Researcher: The target is a RidA family protein from Actinomycetes, possibly just one domain of it.

Target sequence: MSTDQIATPLGPYSHAKVGGGLIYCAGQLALDPATSEPLTHLSAKEQTTVVLDNLRTVLDGFGATFDDVLRTTVYLARLDDYASMNEAYRAAFGQLRPARATIEVSALLGGLAVEIDAVAVAPKHGHNA

Starting design, an 82-residue minibinder: HLSPADQAALVRIRELLVVYKRQRDADAASGAGFGRPRLIIEDHPAPDDDDATYTVFARDRSITLNAREFEIFLAAIKEVNQ

Backbone model:
């Protein structure tokens, strides 16, 4: 479920900031991009697809793509969801292999199953290169 | 019947899962565990997926598992979480 719209941040933060030639992306959750509602009825696999679509939208705003991602961190409310998350993750990244850590946490905002952040290389500002 | 290699892996995995279970149980009892990860898995990919390794951290412990051992780990974590 892909969209170019992104949910309003749930707190006092930006979706991403640029510094030192890198894009530091805030963690994305499976929020409805139009309403910001947590999509808790979705499976971990489906939530991962939404999360990665949201991340793609954030990166697109900086002219970056998944090719530019150096590292992701995946946060799971339940490590039982690792395989389901990984299935959607593999579908989204294809042959790309950014560095990755997967972390089980005690809870995620909104009772959601998956959150993913990223660090990517920032493209040059409209330069020929 | 597990192979000798699988049995050795399970011993290492079981030791790490004791630490994980203690933290999980402590978080449930106190309600105070927010912001501290219970487990961290770092992927170490290889050109052949069968050669990939995974380093799993629980508090002050870590183990590095090959792909087969990681499958055993995932099955063991599911049992602990039942």
């Amino acid at each position: 479920m892909s969209t170019d719209q992104i949910a309003t941040p749930l707190g006092p933060y930006s979706h991403a900031k640029v510094g030192g030639g890198l894009i530091y992306c805030a963690g994305q959750l499976a929020l409805d991009p139009a309403t910001s509602e947590p999509l808790t009825h979705l499976s971990a696999k489906e939530q991962t697809t939404v999360v990665l679509d949201n991340l793609r939208t954030v990166l697109d705003g900086f002219g970056a793509t998944f090719d530019d991602v150096l590292r992701t961190t995946v946060y799971l409310a339940r490590l039982d969801d690792y395989a389901s998350m990984n299935e959607a993750y593999r579908a989204a990244f294809g042959q790309l292999r950014p560095a990755r850590a997967t972390i089980e946490v005690s809870a995620l905002l909104g009772g959601l199953a998956v959150e993913i952040d990223a660090v990517a290389v920032a493209p040059k500002h409209g330069h020929n290169a | 019947h597990l192979s000798p290699a699988d049995q050795a892996a399970l011993v290492r995995i079981r030791e790490l899962l004791v630490v994980y279970k203690r933290q999980r149980d402590a978080d449930a009892a106190s309600g105070a565990g927010f912001g501290r990860p219970r487990l961290i898995i770092e992927d170490h990919p290889a050109p052949d997926d069968d050669d990939a390794t995974y380093t799993v951290f629980a508090r002050d412990r870590s183990i590095t598992l090959n792909a087969r051992e990681f499958e055993i780990f995932l099955a063991a974590i599911k049992e602990v979480n039942q």

Where does it sit?

Modeller: The structures and outcomes here all come from computation, not measurement. The binder's first strand pairs with the target strand running through R100, T102 and E104, with salt bridges from binder R38 to E104 and binder D43 to R100. Its second helix covers target L79, D80 and Y82. Each trial is compared with the incumbent, the best design so far.

Researcher: I'm deciding whether to order R38F+D43R. Does it bind better or worse than the start?

Modeller: Worse, by prediction, and it has no reliable pose. Phenylalanine cannot replace R38's salt bridge to target E104, and arginine at 43 would face the like charge of target R100. Either could be responsible.

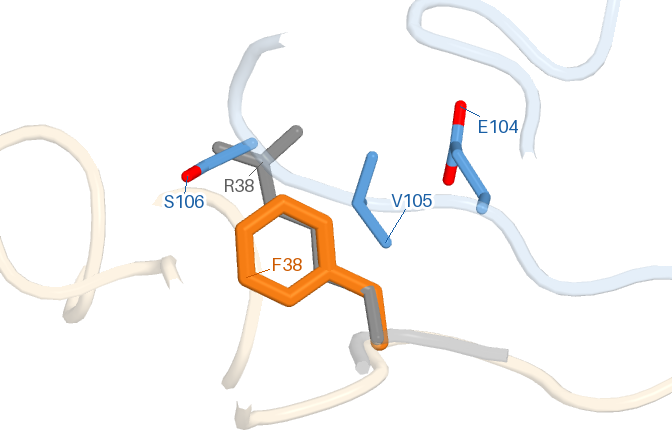
R38F beside target E104, V105 and S106, with the old side chain gray, the new one orange and target residues blue. These views use one predicted model apiece and draw its polar contacts as dashes; the text follows the consensus of the predictions, so the two can differ.

Researcher: Is E42Q+Y54F bad news for binding?

Modeller: Neither good nor bad, as modelled. Binder E42, which only brushes the target, becomes a glutamine that hydrogen-bonds to R100's backbone. Position 54, on the second strand, grazes target Y82 with either ring. Binder K78 also meets target D80, but the added contacts bring no clear benefit, so the start remains the incumbent.

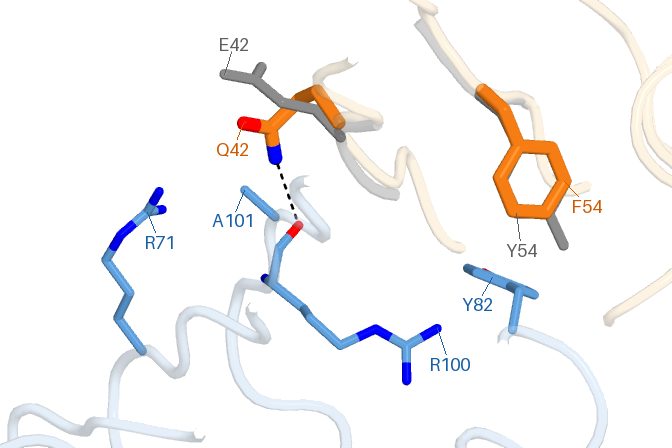
E42Q and Y54F with target R71, Y82, R100 and A101.

Researcher: Up, down or flat for E42A+N81D?

Modeller: Predicted binding goes far down, with no dependable pose. Binder N81, on the second helix, hydrogen-bonds to target D80, and aspartate would put two acids together. That seems likelier to hurt than trimming the peripheral E42, though neither is tested alone.

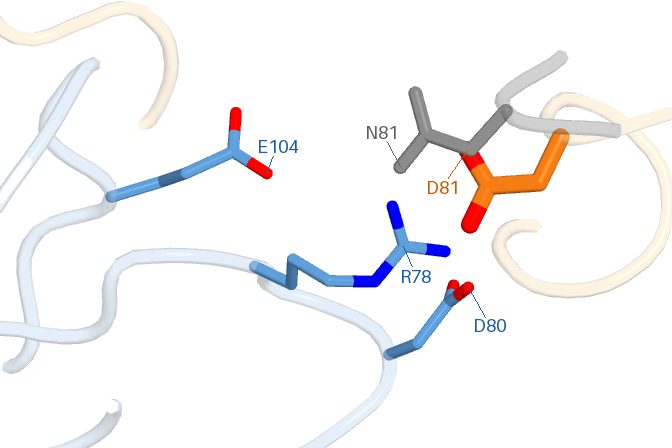
N81D near target R78, D80 and E104.

Researcher: Imagine the incumbent with E42V+D43P. How would its affinity compare?

Modeller: Lower predicted affinity, and the pose is uncertain. Binder D43 holds target R100 through both backbone and side chain. Proline has neither a backbone NH nor a charge, so it plausibly disrupts this end of the strand. Valine's share is unknown.

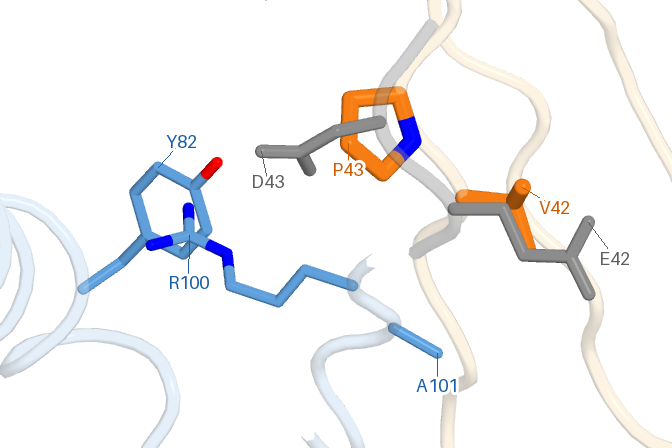
E42V and D43P with target Y82, R100 and A101.

Researcher: Would you expect L39I+I77M to destabilise the complex?

Modeller: No, computed stability stays about the same, and the incumbent stands. Binder 39 on the strand and 77 on the helix both still pack against target L79, and 39 keeps its backbone bond to E104. This patch appears to accept similarly sized hydrophobic residues.

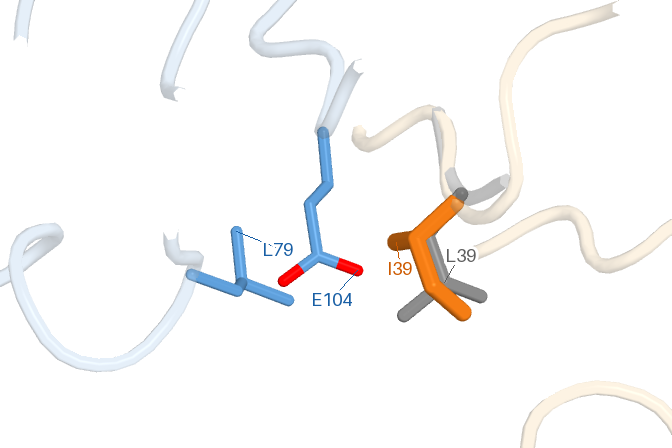
L39I with target L79 and E104.

Researcher: If I order D27Y+F70W, should I expect better or worse binding?

Modeller: Far worse in the prediction, without a trustworthy pose. Binder D27, in the first helix, has no persistent target contact, while F70 rests against target Y82. Tryptophan may be too bulky there, but the tyrosine could also disturb the binder.

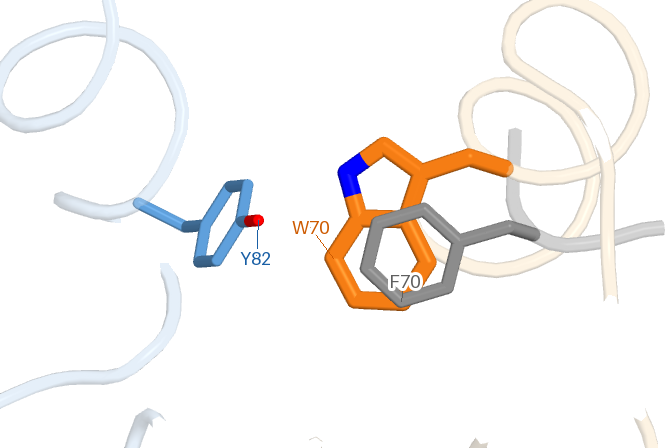
F70W beside target Y82.

Researcher: Does G35Y+I41V spell bad news?

Modeller: No, it's very good news: predicted binding improves greatly, making this the incumbent. Binder G35, in the loop before the first strand, makes no lasting contact. Tyrosine there packs against target L108, L109 and E115, hydrogen-bonds to E115, and pairs its backbone with A107. Binder F34 now reaches L108 and L109, and R36 pairs with target S106, although P37 leaves I103.

The smaller V41 keeps its contacts with target L79 and T102 but loses Y82. The newly anchored loop is the likelier source of the gain, though the substitutions come together.

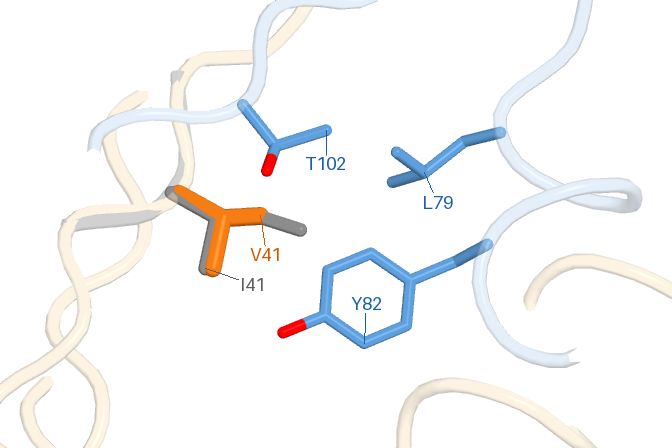
I41V with target L79, Y82 and T102.

Researcher: Which way does F70R+N81R move binding: up, down or flat?

Modeller: Down, as modelled. Binder R70 still lies against target Y82 and adds a hydrogen bond, while R81 replaces a hydrogen bond to D80 with a salt bridge. However, binder I77 loses target L79. The polar gains may not repay the weaker hydrophobic packing.

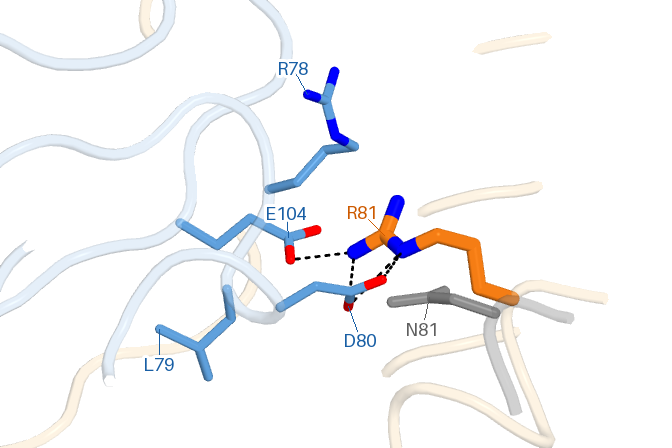
N81R among target R78, L79, D80 and E104.

Researcher: Picture F34W+D43Y instead. What happens to affinity?

Modeller: It's predicted to be far lower, with no convincing pose. Tryptophan may crowd the spot where binder F34 meets target A107, L108 and L109. Tyrosine removes D43's salt bridge to R100 and may disturb its hydrogen bond to target Y82, present in this incumbent.

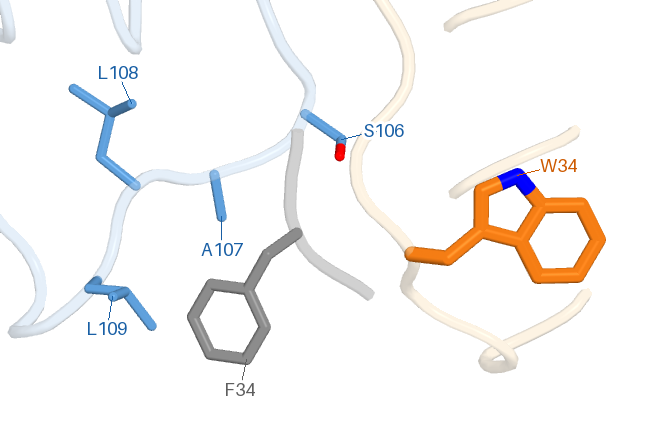
F34W laid onto the earlier design's pose, with target S106, A107, L108 and L109.

Researcher: Is D43E+I77L likely to destabilise the complex?

Modeller: No, it's predicted to stabilise it, and becomes the incumbent. Binder E43 keeps the R100 salt bridge and the Y82 hydrogen bond, and also reaches target T102, though its backbone bond to R100 is not seen here. L77 still covers target L79, and V41 now packs against T102. Glutamate's extra length may help, but leucine could contribute too.

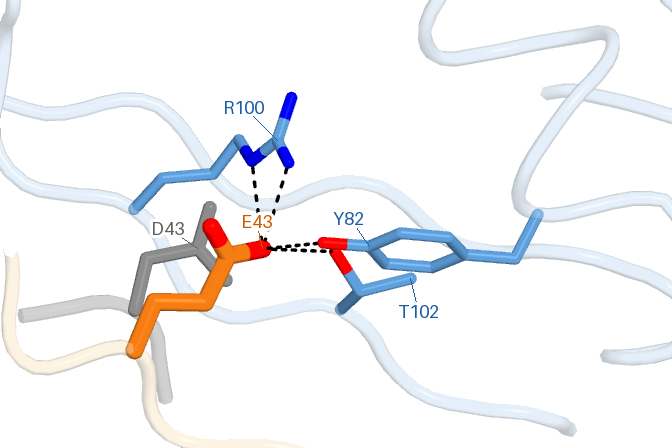
D43E with target Y82, R100 and T102.

Researcher: Is R36W+R38W worth ordering? Better or worse?

Modeller: Predicted binding is far worse, and no pose is reliable. Binder R36 and R38 pair their backbones with target S106 and E104. Tryptophans could in principle do that too, so I suspect their bulk or the loss of R38's salt bridge.

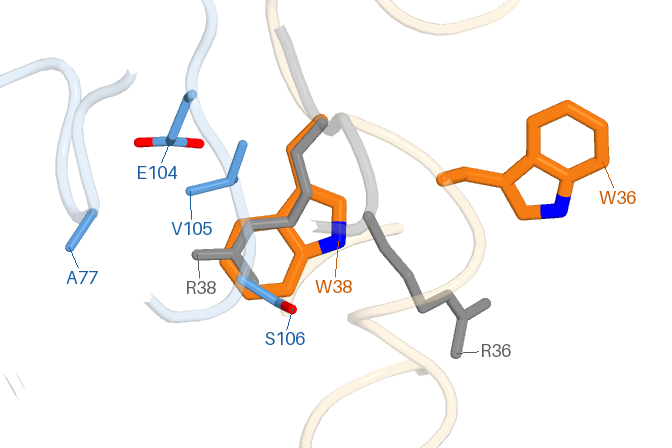
R36W and R38W near target A77, E104, V105 and S106.

Researcher: Would D27T+L74E be bad news?

Modeller: Yes, computed binding drops. Binder L74, on the second helix, packs against target Y82, whereas glutamate only skims Y82 and A83. Position 27 loses a faint contact with target S106, and binder R38 gains packing against E104 and S106. A charge probably makes a poor cover for the tyrosine ring.

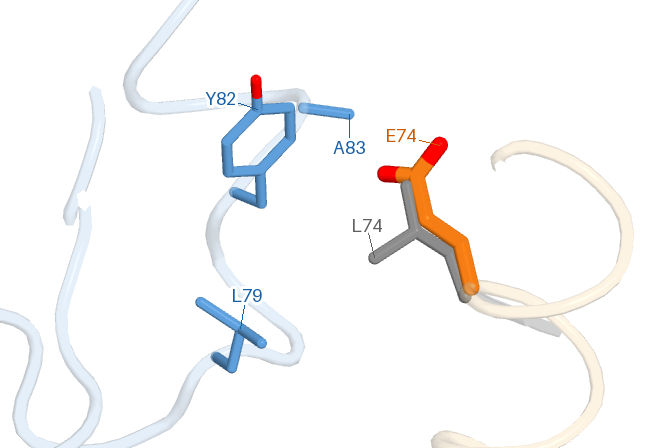
L74E with target L79, Y82 and A83.

Researcher: And L77A+N81M: up, down or flat?

Modeller: Down, the prediction says. Alanine hardly reaches target L79, and binder V41 loses its packing against L79 and T102. M81 lies against target R78 and D80 but gives up the hydrogen bond. With isoleucine, methionine and leucine all accommodated at 77, alanine is probably too small, although M81 may share the blame.

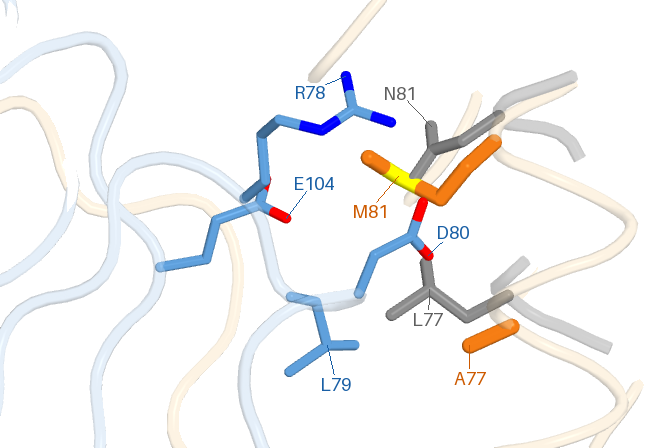
L77A and N81M with target R78, L79, D80 and E104.

Researcher: Suppose the only differences are F34M+R38N. How does affinity compare?

Modeller: Modelled affinity is lower. Binder M34 keeps target A107 and L109 but loses L108, while Y35 gains a hydrogen bond to L109's backbone. N38 retains the strand pairing and hydrogen-bonds to target E104, but forms no salt bridge. That lost charge pair is a plausible cause.

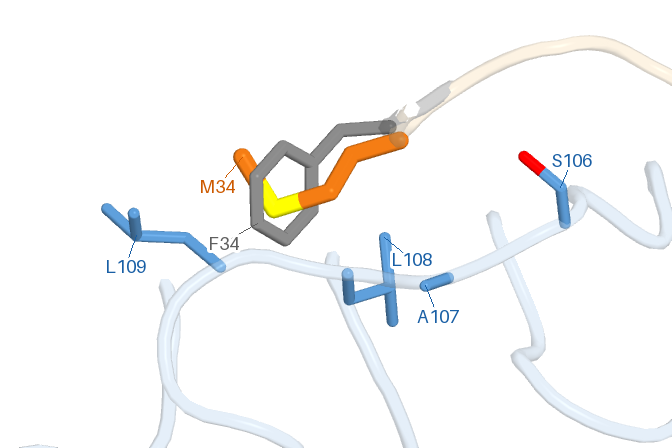
F34M with target S106, A107, L108 and L109.

Researcher: Should I expect G33P+F34I to destabilise the complex?

Modeller: No, predicted stability rises, and this becomes the incumbent. Binder P33 keeps glycine's backbone hydrogen bond to target S106. I34 packs against A107 and L109 without L108, and Y35 bonds to L109's backbone. The methionine variant shows those same changes, so contacts alone don't explain the gain. Proline may stiffen the loop in a useful shape, and R38 is retained this time.

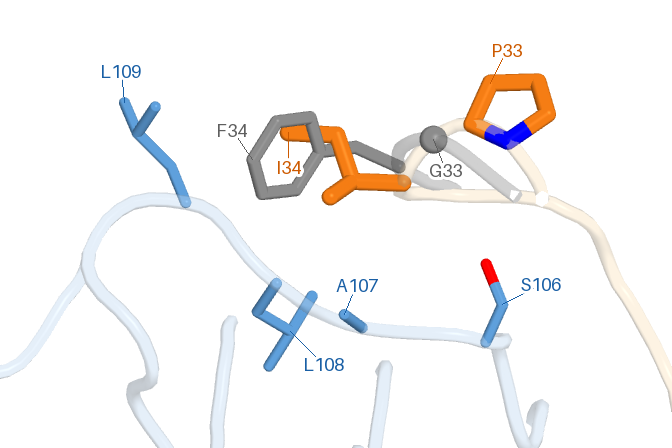
G33P and F34I with target S106, A107, L108 and L109.

Researcher: If I order R36E+R38E, will it bind better or worse?

Modeller: Far worse, as predicted, with no credible pose. Both binder arginines pair along the target's S106 and E104 stretch, and reversing their charge puts acids near E104. Repulsion is a reasonable inference.

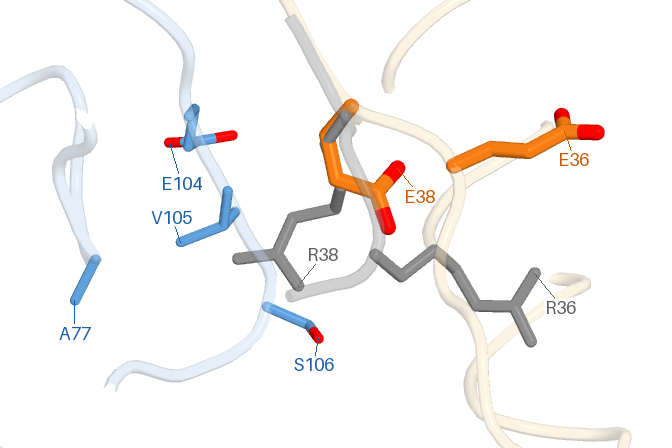
R36E and R38E near target A77, E104, V105 and S106.

Researcher: Which design is best overall?

Modeller: The one carrying G33P+F34I+G35Y+I41V+D43E+I77L. It is predicted to bind far better than the start, with a confidently modelled interface.

Its sequence: HLSPADQAALVRIRELLVVYKRQRDADAASGAPIYRPRLIVEEHPAPDDDDATYTVFARDRSITLNAREFEIFLAALKEVNQ

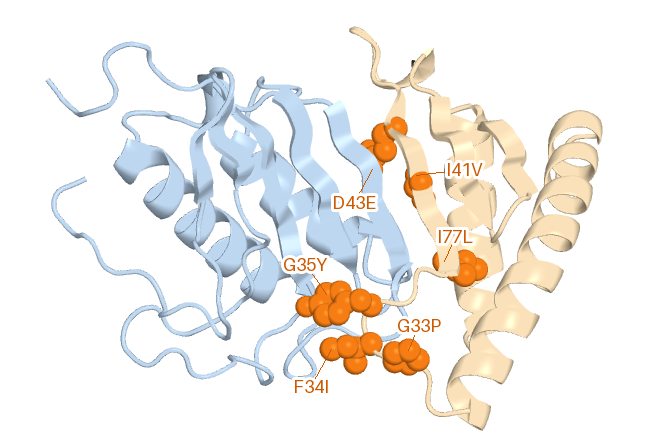
The final complex, with the target pale blue, the binder pale orange and side chains that differ from the start as orange spheres.

Researcher: So what does this target want from a binder?

Modeller: The predictions favor a strand paired along target R100 to E104, with complementary charges at its ends: arginine at binder 38 for E104, and an acid at 43 for R100, glutamate in the best design. They favor extending that grip through the preceding loop, with Y35 against target L108, L109 and E115, preceded by proline and isoleucine.

They also favor hydrophobic cover for target L79 from binder 39, 73 and 77, and for Y82 from F70 and L74, with asparagine at 81 beside D80.

Substitutions come in pairs, so individual blame is uncertain. Still, the predictions argue against removing or reversing the charges at 38 and 43, proline within the strand, an acid facing D80, charges over Y82, shrinking 77 to alanine, and tryptophan at the interface positions tried.